# Antibody replacements at an acidic face of an MmcQ/YjbR protein

The binder covers a surface where helices rich in glutamate and aspartate run beside a hydrophobic patch, a ridge of prolines and the start of the chain. This surface belongs to an MmcQ/YjbR family DNA-binding protein from Chloroflexota, and the binder is an antibody Fv.

Target sequence: MSVLSIDDLREMCSALPRVTSDFPFDADTLVFRIHGKIFALMSVNPRGAPPSITLKCEPTFAEMLRSTYDAVTPGYHMNKRHWNSVVVDGTIPPPEIEDMIDHAYRQVLKSLPKSIRES

Starting design: VH: EVQLVQSGAEVKKPGASVKVSCKASGYIFTNHTYHWVRQAPGQGLEWIGGIKLFRGKIKYRQKFQGRVTMTADTSTSTVYMELSSLRSEDTAVYYCARVDRIKEGGKTYLITDVWGQGTLVTVSS VL: DVQVTQSPSSLSASVGDRVTITCRSSQSLQYGEGRNGLSWYLHKPGKAPQLLIYEASNRASGVPDRFSGSGSGTDFTLTISSLQPEDFATYYCMQNWYRVVTFGQGTKVEIK

The two are predicted to dock like this:
């Protein structure tokens, strides 16, 4: 029985254009960036818990996602207006998770100067 | 009542473009994804692409990349599909369809439950 | 892209028959316990497609009990337990687990 794995989530993030990743806080917290700015982070060692990913999100959309999905909560240790934590426990359809990741990337991308966005 | 109402049949010459409209009523227009699907004579259903209105992501089947454009007008609750560089094999009935979210047993499901009536596009010389 | 292939491409049956249609995916469509990104549709000429089954086994609202879906991962089955006159149509499976949507080629159910 397959569920979206840590590796599946890493692939979804890394497949986006010009994404880099690193462990800036500790050995377990993987961070994904576009032009140095973080759009996603996740623990690579969930210790038996379902995978989770914390994603940048426009505030109105963040509230809508929290009201739609029990598995979506305010960002843990992040600005709660602009970040959601998403538990990947099989209750959210994969197209929705992919859309949340894409949204996070695009939120950060649109905050960059036009010349950088288009390079 | 939840409805998708499409624009009327069109006859086009090869090389022209067609723009089909799909007007939604009876629900909150912007909270959904809309698919476009066609059926050519004697053929099965073929997905063309989809547009997600809230935080707008558009996906196209690779076959149509470069010839199809999907747009929306929130003021009229209408989605559009424009197909350019028409060929005779583009003759088909074109459908729009709504993806909805339903909740059951604490889980959310995506369903494509409401379809427009179809728009016949005929491409002939 | 994920391909879905139906079998058979057509069949002839009588009212009252049990009909079974299969759909096979080139990749697993399973994303959770009991969660598969596969749906079944009925389509008649001149009508819009009608959703029958979502997520492999869940009957859509208003769909008669004679329709059932089963399977998981790569292999899925639509069963009509006792075919009715209104069931003569073309049936499609559809996957939407990945970014794109793919339909099977269709199974035409004709009166014998």
């Amino acid at each position: 029985m397959s569920v979206l794995s840590i590796d599946d989530l890493r692939e979804m993030c890394s497949a986006l254009p010009r994404v880099t990743s690193d462990f800036p806080f500790d050995a377990d917290t993987l961070v994904f960036r576009i032009h140095g700015k973080i759009f996603a982070l996740m623990s690579v060692n969930p210790r038996g818990a379902p995978p989770s990913i914390t994603l940048k999100c426009e505030p109105t959309f963040a509230e809508m996602l929290r009201s739609t999905y029990d598995a979506v909560t305010p960002g843990y240790h992040m600005n709660k207006r602009h970040w959601n934590s998403v538990v990947v426990d099989g209750t959210i359809p994969p197209p929705e998770i992919e859309d949340m990741i894409d949204h996070a990337y695009r939120q950060v991308l649109k905050s960059l100067p036009k010349s950088i966005r288009e390079s | 009542e939840v409805q998708l109402v499409q624009s009327g049949a069109e006859v086009k010459k090869p090389g022209a473009s067609v723009k089909v409209s799909c007007k939604a009523s009876g629900y909150i227009f912007t909270n959904h994804t809309y698919h476009w699907v066609r059926q050519a004579p004697g053929q099965g259903l073929e997905w063309i692409g989809g547009i997600k209105l809230f935080r707008g992501k558009i996906k196209y089947r690779q076959k149509f990349q470069g010839r199809v454009t999907m747009t929306a007008d929130t003021s009229t609750s209408t989605v559009y599909m424009e197909l350019s560089s028409l060929r005779s094999e583009d003759t088909a009935v074109y459908y729009c369809a709504r993806v909805d979210r339903i909740k059951e047993g604490g889980k959310t499901y995506l369903i494509t439950d409401v379809w427009g009536q179809g728009t016949l596009v005929t491409v002939s010389s | 892209d994920v391909q879905v292939t139906q079998s058979p491409s057509s069949l002839s049956a009588s009212v009252g028959d049990r009909v079974t249609i299969t759909c096979r995916s080139s990749q697993s469509l399973q994303y959770g316990e009991g969660r598969n990104g596969l749906s079944w549709y009925l389509h008649k000429p001149g009508k819009a497609p009608q959703l029958l089954i979502y997520e492999a086994s869940n009957r859509a609202s208003g769909v008669p009990d004679r329709f059932s879906g089963s399977g998981s991962g790569t292999d899925f089955t639509l069963t009509i337990s006792s075919l009715q006159p209104e069931d003569f149509a073309t049936y499609y499976c559809m996957q939407n687990w990945y970014r794109v949507v793919t339909f099977g080629q269709g199974t035409k159910v004709e009166i014998k």

Numbering is sequential along each chain and follows no antibody scheme. All structures here are modeled, so every effect on binding is a prediction and not a measurement. Each candidate is built on, and compared with, the best design so far, called the parent.

## Glycine in place of heavy-chain Leu110

What happens when this CDR-H3 leucine becomes glycine?

The candidate is far inferior by the score. Leucine rests against target Pro93 and Glu96, whereas the glycine variant cannot be placed reliably. Lost packing and a looser loop are plausible causes.

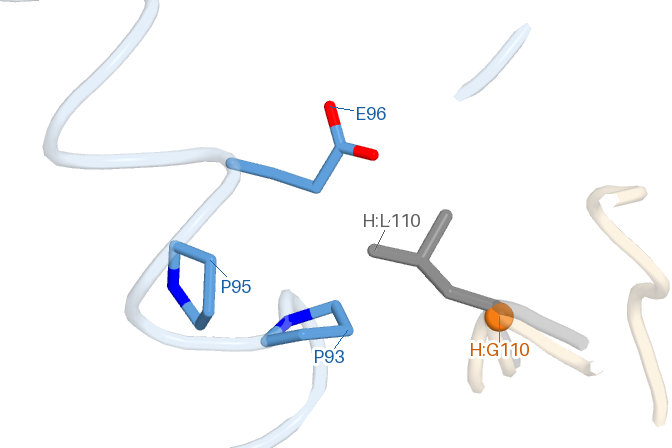
Glycine (orange) in place of heavy-chain Leu110 (gray), with target Pro93, Pro95 and Glu96 (blue). In every panel, a dashed line is a polar contact in that particular model; the text counts only contacts that most of the models share.

## Phenylalanine in place of heavy-chain Arg55

How does phenylalanine compare with arginine in CDR-H2?

It is far superior by the score, and this candidate becomes the parent. Arginine pairs with target Glu58 and touches Phe61 and His103. The ring keeps target Phe61 and the backbone hydrogen bond to Arg106, and adds Glu96, Asp99 and Met100. Covering this partly hydrophobic site seems worth more than the salt bridge.

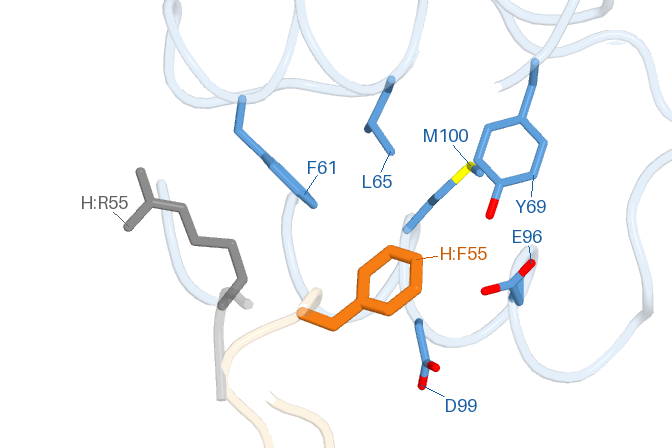
Phenylalanine in place of heavy-chain Arg55, with the old binder overlaid on the new pose, near target Phe61, Glu96 and Met100.

## Arginine in place of light-chain Tyr98

Does arginine at this CDR-L3 position matter?

The score is about level, so the parent stays. Neither side chain holds a lasting contact with the target.

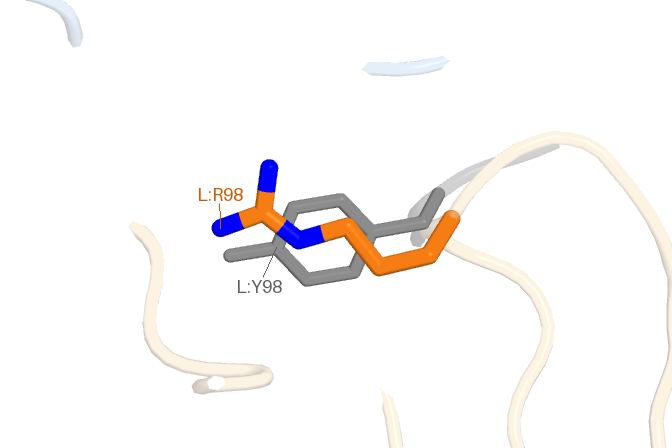
Arginine in place of light-chain Tyr98, with no target residue near enough to draw.

## Methionine in place of light-chain Tyr31

What does methionine do at this CDR-L1 site?

It roughly ties with the parent and is not kept. Tyrosine touches target Leu4, Gly90 and Pro94 and hydrogen-bonds to the Ile92 backbone. Methionine retains only target Pro94, suggesting that the other contacts are dispensable.

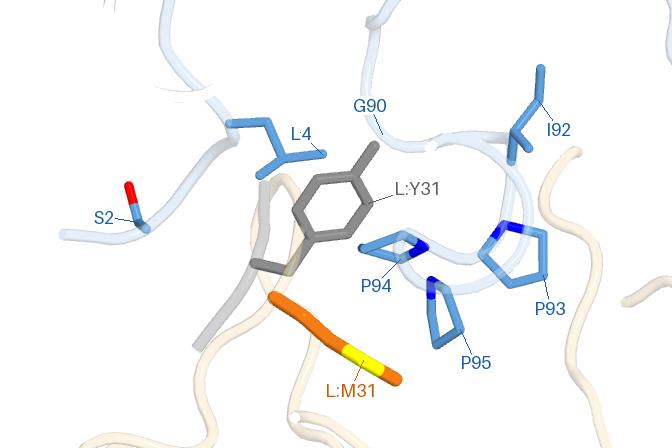
Methionine in place of light-chain Tyr31, near target Leu4, Gly90, Ile92 and Pro94.

## Arginine in place of heavy-chain Phe55, threonine in place of heavy-chain Lys107

What if arginine returns alongside a CDR-H3 threonine?

By the score, the pair is far inferior. No dependable binding pose emerges, while in the parent the ring meets target Phe61 and Met100 and the lysine meets Thr91. Losing the ring is a likely cause, given the earlier single replacement, but threonine may contribute.

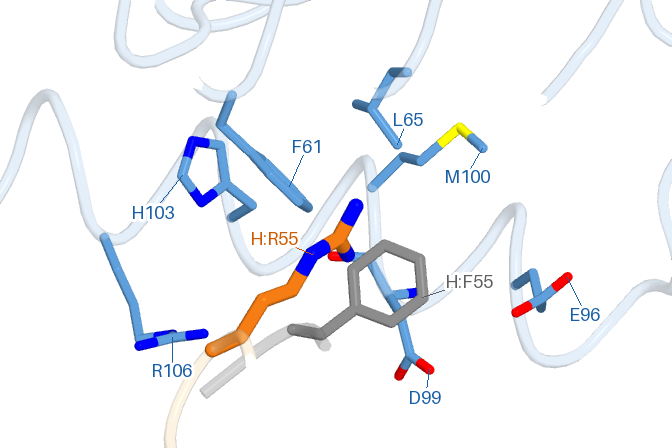
Arginine in place of heavy-chain Phe55, overlaid on the parent's pose, near target Phe61, Met100 and His103.

## Glutamate in place of light-chain Tyr31, lysine in place of light-chain Arg35

How do glutamate and lysine fare together in CDR-L1?

They are inferior by the score. Glutamate keeps only target Pro94, and lysine merely grazes Gly90, where arginine hydrogen-bonds to the Gly90 and Thr91 backbones. Either those lost bonds or an acid near an acidic surface could be responsible.

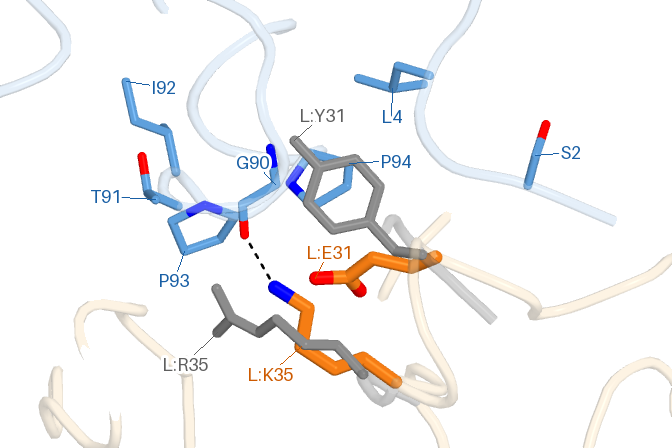
Glutamate and lysine in place of light-chain Tyr31 and Arg35, near target Gly90, Thr91 and Pro94.

## Aspartate in place of light-chain Asn96, tyrosine in place of light-chain Trp97

What comes of aspartate and tyrosine in CDR-L3?

The score hardly moves, and the parent remains. Aspartate, like asparagine, only brushes target Pro95. Tyrosine gives up tryptophan's contact with that proline but still covers target Pro94, which may suffice.

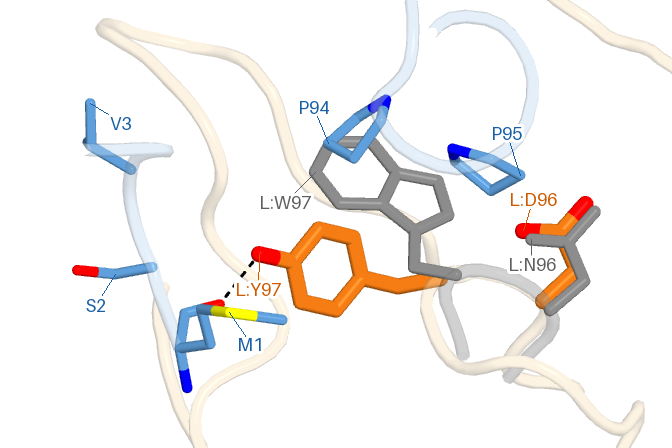
Aspartate and tyrosine in place of light-chain Asn96 and Trp97, near target Pro94 and Pro95.

## Valine in place of heavy-chain Arg101, tryptophan in place of heavy-chain Leu110

How does CDR-H3 respond to valine and tryptophan?

This candidate is far inferior by the score, and its placement is uncertain. Valine cannot reproduce arginine's hydrogen bond to target Tyr69 or salt bridge to Glu96. Tryptophan may also crowd leucine's spot against target Pro93, and the two effects cannot be separated.

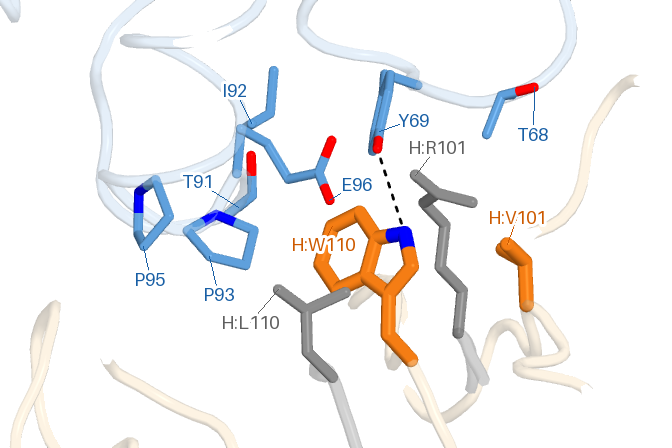
Valine and tryptophan in place of heavy-chain Arg101 and Leu110, near target Tyr69, Pro93 and Glu96.

## Leucine in place of heavy-chain Gly106

What if this CDR-H3 glycine becomes leucine?

The two are comparable by the score, so glycine stays. It skims target Thr91, while leucine reaches Asp70, probably an unrewarding partner for a nonpolar side chain.

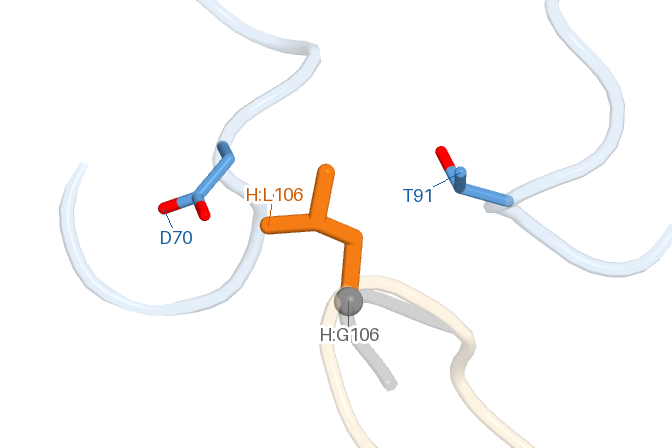
Leucine in place of heavy-chain Gly106, near target Asp70 and Thr91.

## Asparagine in place of heavy-chain Lys52, threonine in place of heavy-chain Lys57

What follows when two CDR-H2 lysines become asparagine and threonine?

The result is superior by the score and becomes the parent. Both lysines form salt bridges with target Asp99, and the second also with Asp102. Both new residues hydrogen-bond to target Asp99, and threonine still lies against Asp102. Short neutral groups may be less costly to bury, though neither replacement is tested alone.

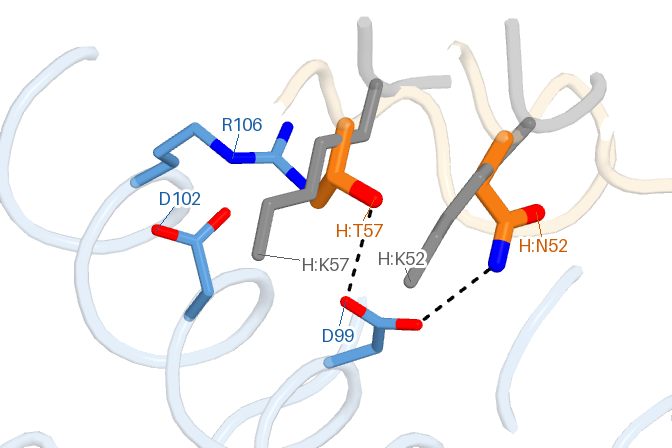
Asparagine and threonine in place of heavy-chain Lys52 and Lys57, near target Asp99, Asp102 and Arg106.

## Isoleucine in place of heavy-chain Arg101, serine in place of light-chain Gln30

Where do isoleucine and serine leave the design?

They leave it far inferior by the score. Isoleucine scarcely reaches target Tyr69 and Glu96, arginine's polar partners. Serine gains a backbone hydrogen bond to target Ser2, which glutamine only grazes, so the missing arginine is the likelier, though unproven, cause.

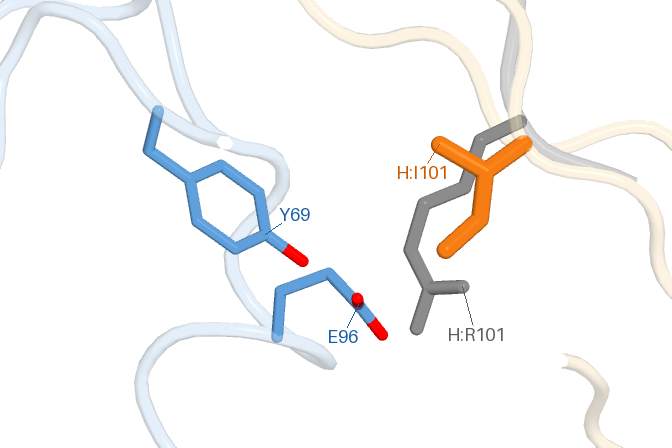
Isoleucine in place of heavy-chain Arg101, near target Tyr69 and Glu96.

## Isoleucine in place of heavy-chain Gly56, leucine in place of light-chain Asn96

Do isoleucine and leucine shift the balance?

By the score they are about even with the parent, which stays. Glancing contacts become a bond from isoleucine's backbone to target Arg106 and leucine packing against Pro95. These gains do not explain the flat result.

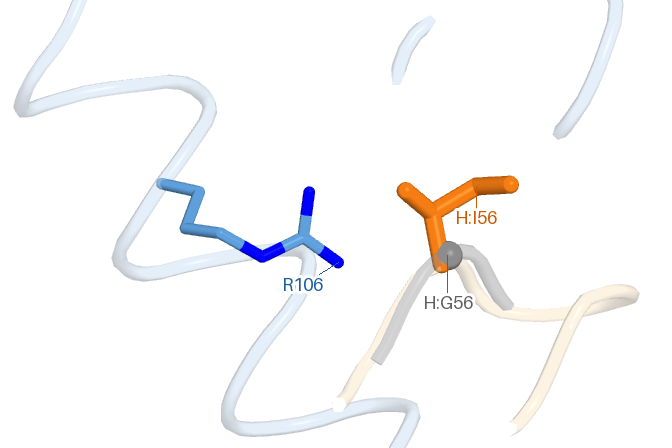
Isoleucine in place of heavy-chain Gly56, near target Arg106.

## Methionine in place of light-chain Asn96, glycine in place of light-chain Arg99

What is the effect of methionine and glycine in CDR-L3?

The score is essentially unchanged, and neither is kept. Methionine stays as marginal to target Pro95 as asparagine. Glycine loses arginine's backbone hydrogen bond to target Glu98, apparently at little cost in this parent.

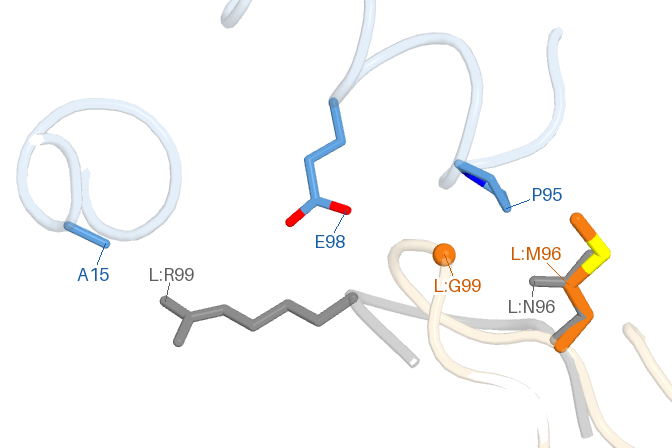
Methionine and glycine in place of light-chain Asn96 and Arg99, near target Ala15, Pro95 and Glu98.

## Methionine in place of heavy-chain Phe54, valine in place of light-chain Tyr31

How do methionine and valine compare with two aromatic rings?

The combination is inferior by the score. Methionine holds target Phe61 and Met64 but loses Leu65. Valine keeps target Pro94 and trades Gly90 and Pro93 for Val3. Thinner packing at either site could account for the decline.

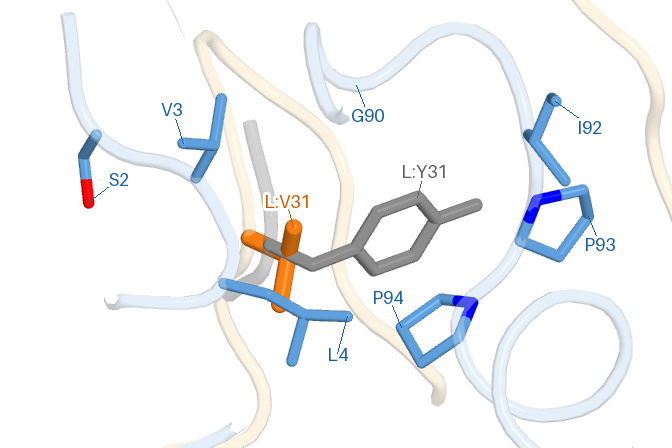
Valine in place of light-chain Tyr31, near target Val3, Gly90, Pro93 and Pro94.

## Tyrosine in place of light-chain Trp97

What does this tyrosine do alone?

It about matches the parent by the score, and tryptophan stays. The smaller ring loses target Leu4 but again covers Pro94.

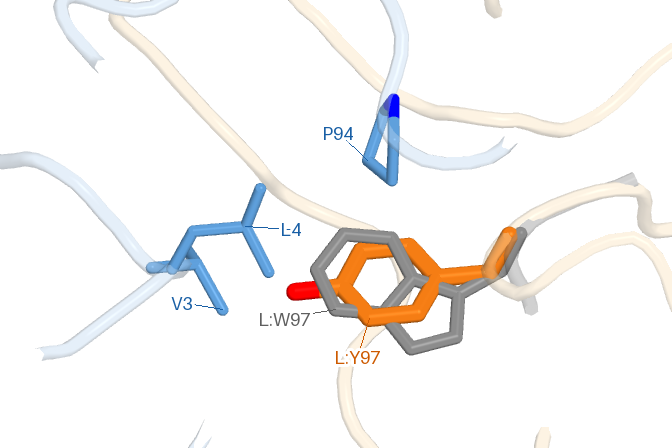
Tyrosine in place of light-chain Trp97, near target Val3, Leu4 and Pro94.

## Tyrosine in place of heavy-chain Phe55, phenylalanine in place of light-chain Trp97

What if these rings become tyrosine and phenylalanine?

The candidate is on a par by the score and is not carried forward. Both rings preserve the parent's packing, and tyrosine adds hydrogen bonds to target Tyr69 and Glu96. Those may only repay the cost of taking its hydroxyl out of water.

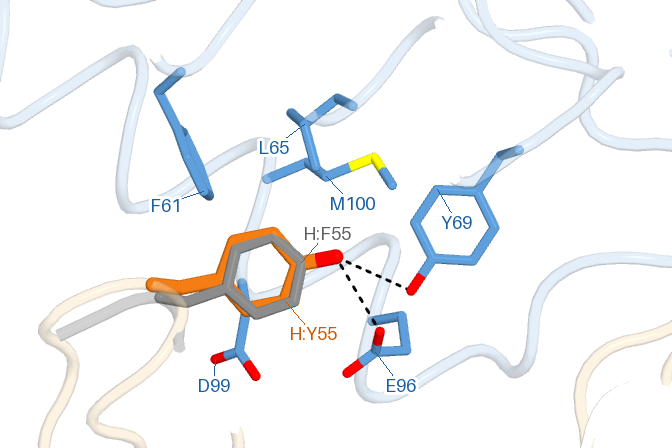
Tyrosine in place of heavy-chain Phe55, near target Phe61, Tyr69, Glu96 and Met100.

## Alanine in place of heavy-chain Thr33, arginine in place of light-chain Tyr98

How does the CDR-L3 arginine fare with a CDR-H1 alanine?

The pair is superior by the score and is kept. In this parent, tyrosine touches target Met12 and Glu98; arginine retains both and forms salt bridges with Glu11 and Glu98. Neighboring light-chain Arg99 gains packing, while neither threonine nor alanine steadily contacts the target. Charge pairing is a plausible reason, but arginine alone makes no difference in an earlier parent, so alanine or the intervening CDR-H2 replacements may matter.

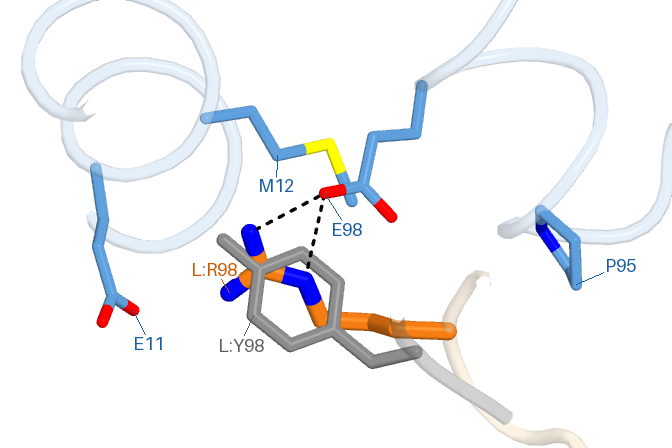
Arginine in place of light-chain Tyr98, near target Glu11, Met12 and Glu98.

## The resulting design

The best design overall is far superior to the start by the score, and its predicted interface is confident. It carries heavy-chain Ala33, Asn52, Phe55 and Thr57, with light-chain Arg98.

Final sequence: VH: EVQLVQSGAEVKKPGASVKVSCKASGYIFTNHAYHWVRQAPGQGLEWIGGINLFFGTIKYRQKFQGRVTMTADTSTSTVYMELSSLRSEDTAVYYCARVDRIKEGGKTYLITDVWGQGTLVTVSS VL: DVQVTQSPSSLSASVGDRVTITCRSSQSLQYGEGRNGLSWYLHKPGKAPQLLIYEASNRASGVPDRFSGSGSGTDFTLTISSLQPEDFATYYCMQNWRRVVTFGQGTKVEIK

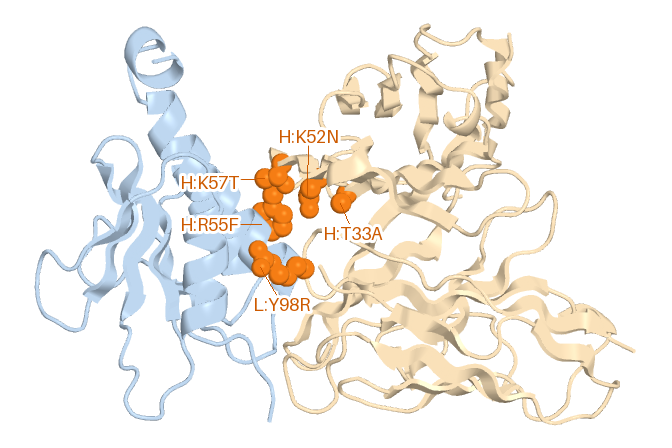
The whole complex, with the target pale blue, the binder pale orange and side chains that differ from the start as orange spheres.

## What does this target want from a binder?

The predictions favor an aromatic ring at heavy-chain position 55, beside heavy-chain Phe54, together covering target Phe61, Met64, Leu65 and Met100. They also favor heavy-chain Leu110 against the target's prolines and heavy-chain Arg101 linking target Tyr69 and Glu96.

Along the target's acidic helices, the preferred chemistry varies. Short polar residues at heavy-chain positions 52 and 57, taken together, suit target Asp99 and Asp102 better than lysines do. Light-chain Arg98 pairs with target Glu11 and Glu98, although its predicted benefit appears only alongside heavy-chain Ala33. Near target Pro94, light-chain position 31 accepts tyrosine or methionine, and position 97 accepts each aromatic ring tried.

The predictions disfavor glycine at heavy-chain position 110 and arginine at heavy-chain position 55. Paired replacements also argue, less directly, against aliphatic residues at heavy-chain position 101, glutamate with lysine at light-chain positions 31 and 35, and losing the rings of heavy-chain Phe54 and light-chain Tyr31 together.